The binder covered an exposed β-strand of TsaE, a tRNA threonylcarbamoyladenosine biosynthesis protein from Maricaulaceae, together with a proline-containing loop on one side and an acidic loop and helix on the other. The structures and binding effects described here, however plausible, were computed rather than measured.

Target sequence: MRAGKGLPLPAALHTLLLTVRLRALLAVMNEHTIPIDGPDATRRLGQSLAGLAQPGDIILLSGGLGAGKTTLARAFISRICGVTDVPSPTYTLVQSYLATAGFDVLHADLYRVEDPEELIELGLEEAAETSVLLIEWPDRLDTDLGADRLEIALAFDGRDGQDQTRIARLVAHGSWGARLAGFTL

Starting sequence of the 64-residue minibinder: MPRPYQYQIVIVLDRSGDKKRRRYQIIVYLSKDGDPKVEEIKKDITRKEVASVLRKARRRARAA

The two are predicted to dock like this:
Amino acid sequence: MRAGKGLPLPAALHTLLLTVRLRALLAVMNEHTIPIDGPDATRRLGQSLAGLAQPGDIILLSGGLGAGKTTLARAFISRICGVTDVPSPTYTLVQSYLATAGFDVLHADLYRVEDPEELIELGLEEAAETSVLLIEWPDRLDTDLGADRLEIALAFDGRDGQDQTRIARLVAHGSWGARLAGFTL
Amino acid sequence: MPRPYQYQIVIVLDRSGDKKRRRYQIIVYLSKDGDPKVEEIKKDITRKEVASVLRKARRRARAA
């Protein structure tokens, strides 16, 4: 049929376009952007993610002060652990809870961490192997903590000039890709 | 039957001096029906002691 030459020019272009479309689709499947309208939506996001979490998961919460990281984290912990009211001592670095399913949940706030070596001494890396690890201000870390991680970035939506609206960008790594397939709030 | 108790272990960083002289506090809370009570406080925990003290605190809290 087409002896002596490679793919016909139209077929080669079609294949390239399909490849670009497939890569774009796969990127969308691993990333989710969720509008957050008020603190109740932030809490619902935390509760939904708690329903998907498994031991060994690492969940990274980034965003500026007041973006809702702590609100999300507390809703997550309340759902997975069955806890309704927990004291928050000043300058808390790490909190450890027992999930109703019997594994530990660690909540670390790295805002005040100046030296990553402190994290090694707290045993977070070792604990992450058998626990759900929820980390606020993860850019204080200088290493990847696990292949099965979920990155959550909370940002203000300045569109309406109101500071109550947020956007949550979720980036799935490892098994989180499948767990978030079709995820909606 | 749901458990009537939930523990929480809190590590607080004391930022007095340089990092080699820093001290930590470990607080164990045990909540009954949403009413948390302090069950144990370990103060002046050195940097090298944190992991061992935390493991012991978790064992005690789980036994409660």

The binder's first strand paired with target residues Leu93 to Ser96. Throughout, residues numbered up to 64 are the binder's, and those above 80 are the target's. Each mutant was built on the running best and compared with it.

## Mutant 1: positions 8 and 47

The Gln8→Tyr, Arg47→Asn variant was predicted to bind the target worse. Gln8, on the first strand, had hydrogen-bonded to the target's Gln95 and Tyr97, while Arg47, on the helix, had formed a salt bridge with Glu121. The mutant could not be placed reliably, so its contacts were unknown. Tyrosine lacks glutamine's amide and asparagine lacks arginine's charge, and either loss could have mattered. The starting design was retained.

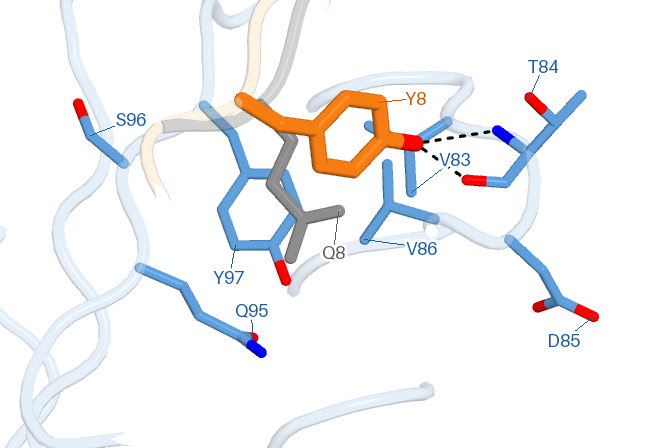
Gln8→Tyr near the target's Val86, Gln95 and Tyr97, with the old side chain gray, the new one orange and target residues blue. Only one of the repeated predictions is pictured each time, with dashes for its possible hydrogen bonds; the text follows the consensus of the predictions, so the two can differ.

## Mutant 2: positions 29 and 54

When Tyr29→Thr and Leu54→Val were introduced into the running best, predicted binding declined sharply. Tyr29, on the second strand, had rested against the target's Pro87 and Pro89, whereas Leu54, on the helix, had only grazed Leu122. No dependable complex emerged. Aromatic rings stack well on proline, and threonine was probably too short to substitute, although valine also removed bulk.

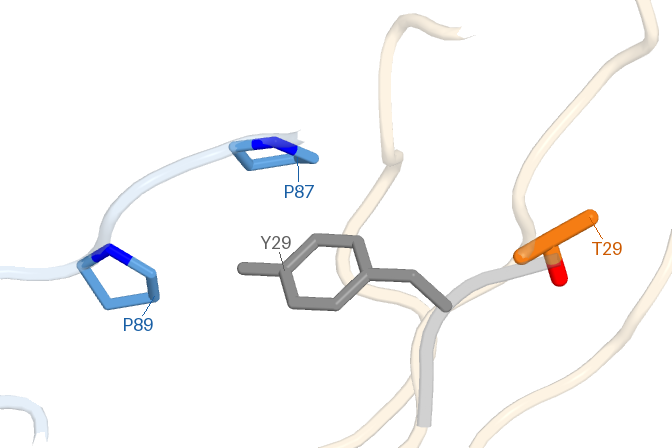
Tyr29→Thr beside the target's Pro87 and Pro89, with the variant laid onto the earlier design's pose.

## Mutant 3: positions 11 and 51

Modelled binding after Ile11→Val and Ala51→Gly was far better than that of the running best. Val11 kept the first strand's backbone hydrogen bonds to the target's Leu93 and Val94 and still packed on Val94, but no longer reached Leu122. Ala51 had hardly met Glu121, whereas Gly51 hydrogen-bonded to it, backbone to backbone.

Further along the helix, Arg55 gained a salt bridge with Glu126, Arg58 settled against Ser96, and Arg62 bonded to the backbone of Gly102. The smaller side chains may have let the helix sit closer. Both edits were carried forward.

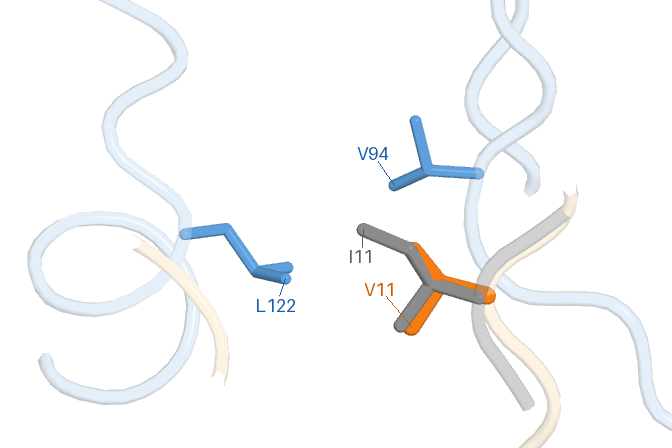
Ile11→Val with the target's Val94 and Leu122.

## Mutant 4: positions 8 and 54

With Gln8→Trp and Leu54→Met, the binder's predicted affinity fell steeply. Trp8 lay against the target's Val86, Pro87 and Tyr97 but lost glutamine's hydrogen bonds to Gln95, Tyr97 and the Pro87 backbone. Met54 merely brushed Val94 and Ser96, and the binder's Tyr24, Val50 and Arg58 lost packing. Nonpolar bulk at position 8 seemed a poor exchange for polar bonds, though methionine may have contributed.

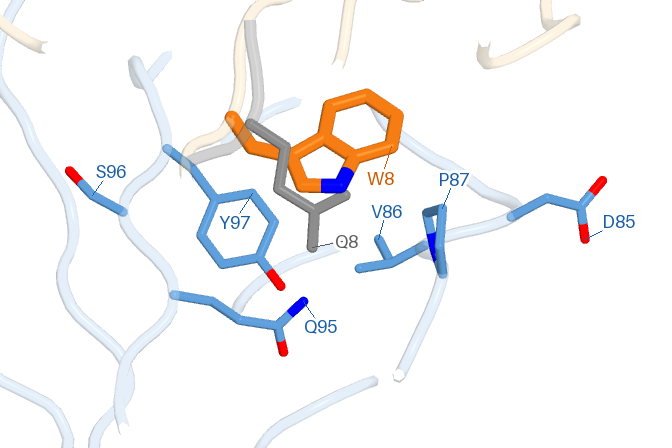
Gln8→Trp among the target's Val86, Pro87, Gln95 and Tyr97.

## Mutant 5: positions 8 and 22

For the Gln8→Val, Arg22→Phe variant, computed binding deteriorated greatly. Arg22, in a binder loop, had hydrogen-bonded to the backbone of the target's Arg112 and paired with Glu118. The mutant's placement was too uncertain to read, but neither new side chain could have supplied the polar bonds of the one it replaced.

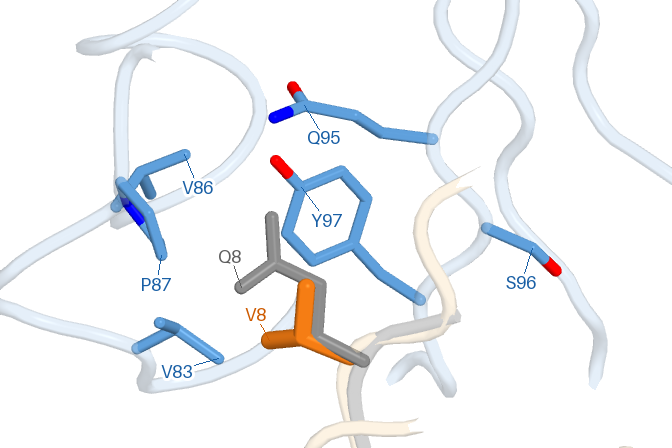
Gln8→Val near the target's Pro87, Gln95 and Tyr97.

## Mutant 6: positions 8 and 22

The Gln8→Met, Arg22→Tyr variant was expected to bind much worse, and it too had no trustworthy pose. Methionine is about as long as glutamine but has no amide to offer the target's Gln95 and Tyr97. Tyrosine can hydrogen-bond but brings no positive charge to Glu118. Matching length or some polarity was apparently not enough, at one position or both.

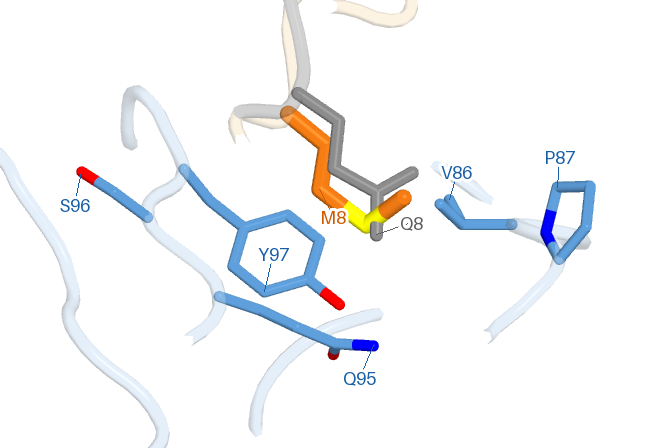
Gln8→Met near the target's Pro87, Gln95 and Tyr97.

## Mutant 7: positions 7 and 54

When Tyr7→Phe and Leu54→Phe entered the running best, predicted binding improved. Position 7, on the first strand, only skimmed the target's Ser96 to Leu98 with either ring. Phe54, however, packed on Val94 and Ser96, where leucine had made only a faint contact with Leu122. The binder's Arg22 and Tyr24 gained packing on Glu118 and Leu93 respectively, while Arg58 lost a hydrogen bond to Ser131. A ring reaching from the helix to the target strand was the likelier cause, though it was not tested alone. Both edits were kept.

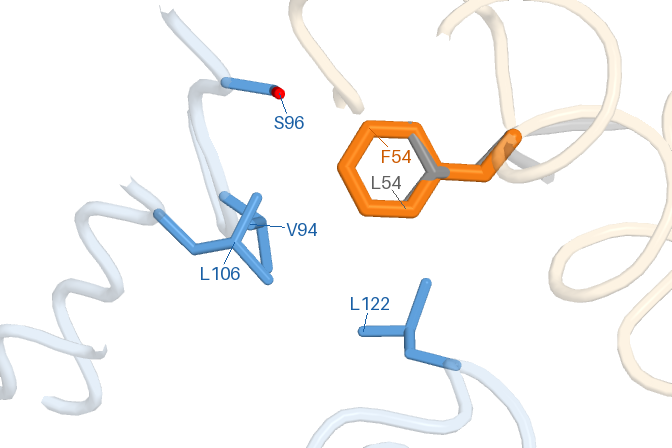
Leu54→Phe among the target's Val94, Ser96, Leu106 and Leu122.

## Mutant 8: positions 19 and 54

Computed binding after Lys19→Met and Phe54→Leu was worse than that of the running best. In the binder's loop, Met19 touched the target's Glu114 but could not keep lysine's salt bridge to it. Leu54 withdrew from Val94 and Ser96 to its former light contact with Leu122. This fitted a preference for phenylalanine, but the lost charge could also have explained the decline.

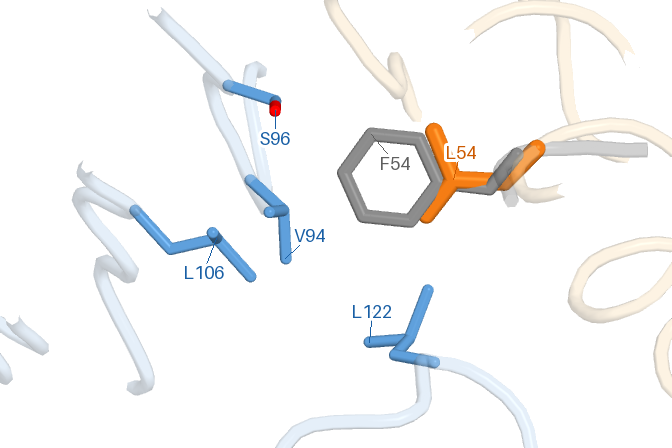
Phe54→Leu among the target's Val94, Ser96, Leu106 and Leu122.

## Mutant 9: positions 10 and 29

Once the binder carried Val10→Leu and Tyr29→Trp, its modelled affinity dropped a long way. Val10, on the first strand, had fitted against the target's Pro89, Thr92 and Gln95, of which leucine kept only Thr92. Trp29 left both prolines and found no lasting partner. The binder's Gln6 and Gln8 also lost hydrogen bonds to the target backbone. Larger side chains appeared to fit this loop poorly, even an aromatic one.

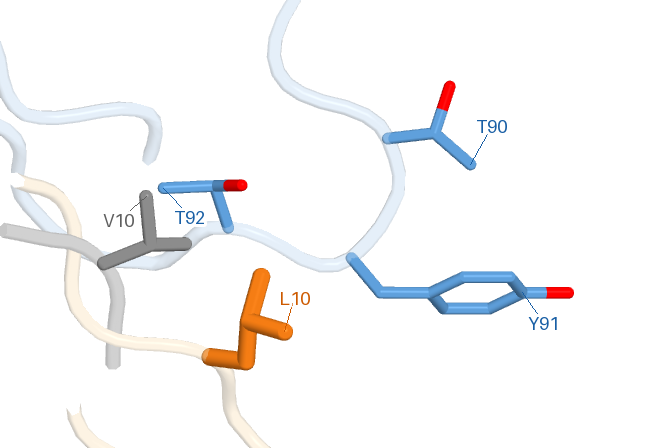
Val10→Leu beside the target's Thr90, Tyr91 and Thr92, with the old binder laid onto the new pose.

## Mutant 10: positions 31 and 36

For the Ser31→Leu, Pro36→Lys variant, binding was predicted to improve. Ser31, on the second strand, had scarcely reached the target's Val86, whereas Leu31 packed on Val83. On the third strand, Pro36 had rested on Pro87, and Lys36 instead lay along Val86 and hydrogen-bonded to the Pro87 backbone, something proline has no donor for. These gains seemingly outweighed lost contacts, including Tyr29 with Pro87 and Gln8 with Val86. Both edits were carried forward.

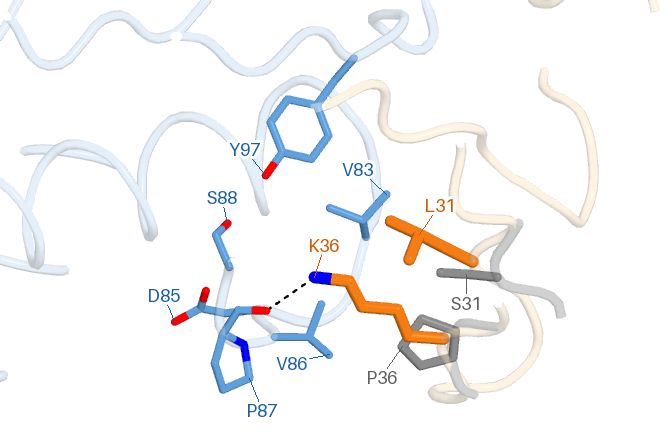
Pro36→Lys and Ser31→Leu near the target's Val83, Val86 and Pro87.

## Mutant 11: positions 15 and 55

The Arg15→Pro, Arg55→Lys variant was predicted to bind about as well as the running best. Arg15, in a loop, had lacked a stable partner, and Pro15 packed on the target's Tyr91. Lys55 formed a salt bridge with Glu126, which arginine by then only brushed. The contacts did not explain why these additions brought no gain, and neither edit was adopted.

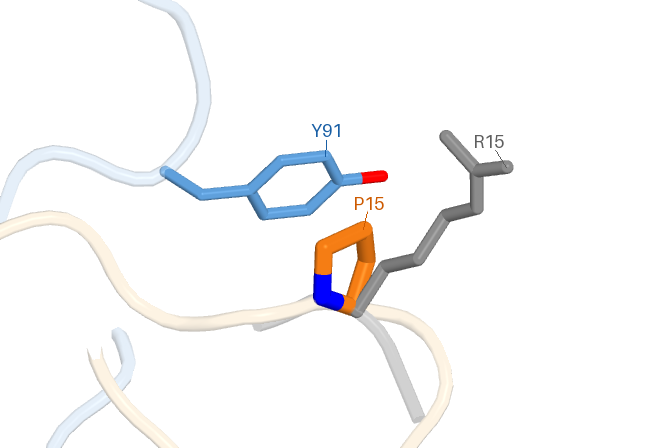
Arg15→Pro beside the target's Tyr91.

## Mutant 12: positions 6 and 29

When Gln6→Met and Tyr29→Ile were introduced, expected binding declined markedly. Met6, on the first strand, kept glutamine's contact with the target's Val83 and touched Tyr97, but lost both the packing and the hydrogen bond at Leu98. Ile29 failed to hold Pro89, and Lys36 lost its bond to Pro87. A new salt bridge from Arg15 to Glu114 evidently did not compensate.

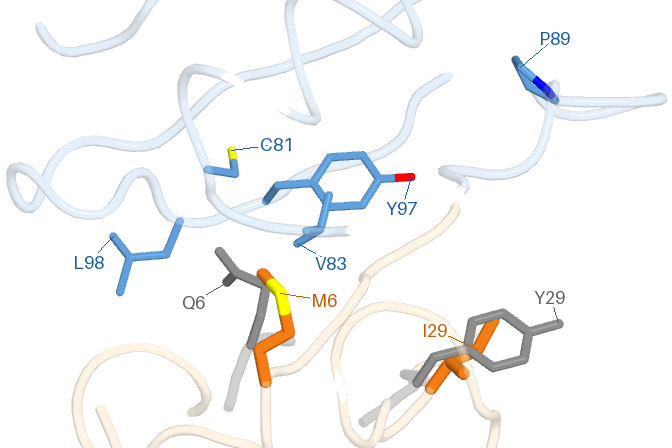
Gln6→Met and Tyr29→Ile near the target's Val83, Pro89, Tyr97 and Leu98.

## Mutant 13: positions 24 and 58

Predicted binding after Tyr24→Ile and Arg58→Leu was far worse than that of the running best. Tyr24, on the second strand, had suited a mixed surface, packing on the target's Leu93 while hydrogen-bonding to Glu118. Isoleucine did neither. Leu58 found Leu106 but gave up arginine's contact with Ser96 and salt bridge with Asp104. The first strand's contacts also rearranged, suggesting that the disturbance had spread.

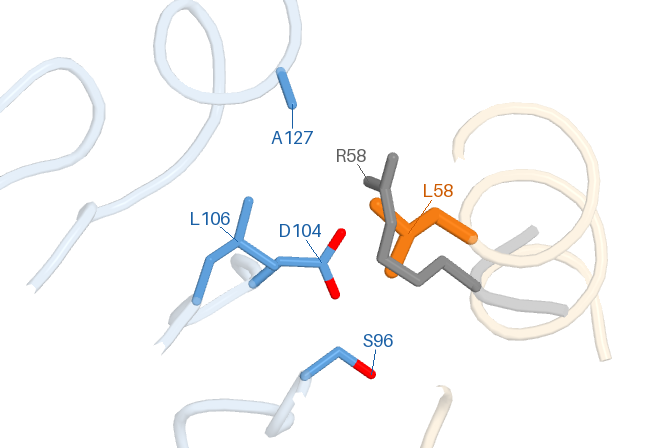
Arg58→Leu among the target's Ser96, Asp104 and Leu106.

## Mutant 14: positions 12 and 58

Under Val12→Glu and Arg58→Gln, the binder's computed affinity fell. Val12, on the first strand, had packed on the target's Pro89 and Tyr91, a ring-lined patch ill suited to a charge, and glutamate made only glancing contacts. Gln58 hydrogen-bonded to Ser96 but, like leucine, could not form the salt bridge with Asp104. Either loss could have been responsible.

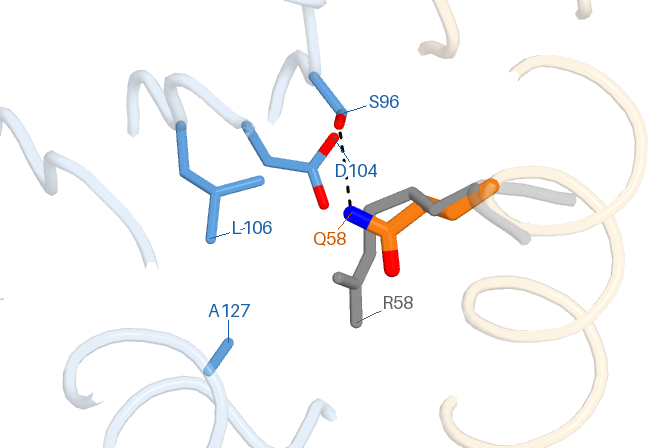
Arg58→Gln among the target's Ser96, Asp104 and Leu106.

## Mutant 15: positions 22 and 31

For the Arg22→His, Leu31→Lys variant, modelled binding deteriorated. Arg22 had engaged the target's Glu114, Glu118 and Arg112 backbone, whereas histidine, shorter and mostly neutral, held no partner. Lys31 left Val83 and only skirted Thr84 and Asp85. The binder's Arg15 picked up Glu114, perhaps softening the loss, but Gln6 and Lys36 lost their hydrogen bonds to the target backbone.

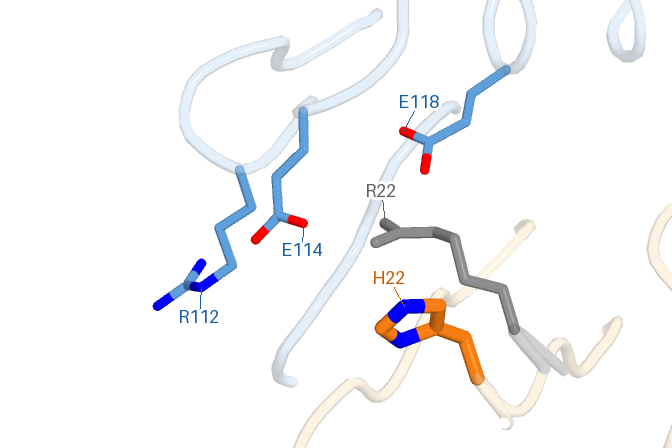
Arg22→His near the target's Arg112, Glu114 and Glu118.

## Mutant 16: positions 9 and 22

The Ile9→Leu, Arg22→Trp variant was predicted to bind far worse, and its pose shifted. Ile9 had paired its backbone with the target's Ser96, but Leu9 paired with Leu93 and Val94, while Phe7 took over Ser96. The first strand had thus apparently slipped by two residues. Trp22 lay on Arg112 and Glu118 without arginine's salt bridges, and Gln6 lost Val83 and Leu98. Either edit might have caused the slip.

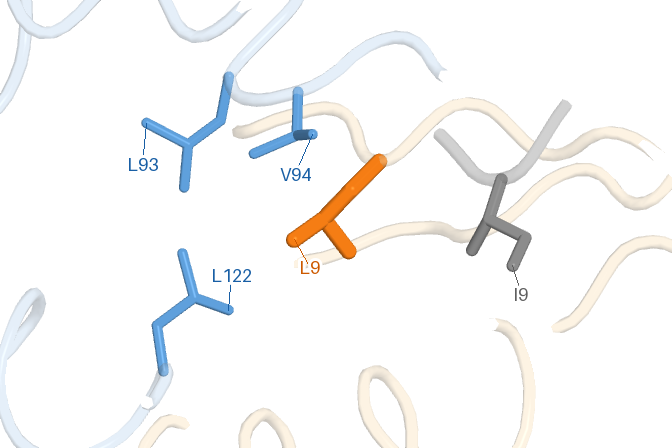
Ile9→Leu near the target's Leu93, Val94 and Leu122, with the old binder laid onto the new pose.

## The overall best

Mutant 10 finished as the best design, with a confidently modelled interface and far better predicted binding than the start. It carried Tyr7→Phe, Ile11→Val, Ser31→Leu, Pro36→Lys, Ala51→Gly and Leu54→Phe.

Final sequence: MPRPYQFQIVVVLDRSGDKKRRRYQIIVYLLKDGDKKVEEIKKDITRKEVGSVFRKARRRARAA

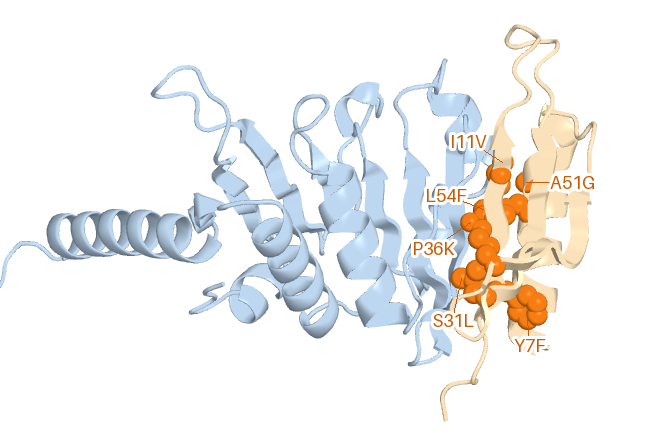
The whole final complex, with the target pale blue, the binder pale orange and side chains that differ from the start as orange spheres.

## What this target wanted

Because edits came in pairs, each preference was an inference. The predictions favored a binder strand paired with the target's Tyr91 to Ser96 through Ile9, Val11 and Leu13, with hydrogen-bonding glutamines at 6 and 8 and compact valines at 10 and 12. Toward the target's proline-containing loop, they favored Tyr29, a nonpolar Leu31 and a long donor, Lys36. On the helix, they favored a tiny Gly51 and an aromatic Phe54.

The acidic surface was best met by positive side chains: Lys19 and Arg22 toward Glu114, Glu117 and Glu118, Arg47 toward Glu121, and Arg58 and Arg62 toward Asp104, with Tyr24 spanning Leu93 and Glu118. The changes to avoid, by these predictions, were trading such charges or the glutamine amides for neutral or nonpolar bulk, replacing either of those tyrosines, enlarging Val10, and putting a charge on the nonpolar contacts at 12 and 31.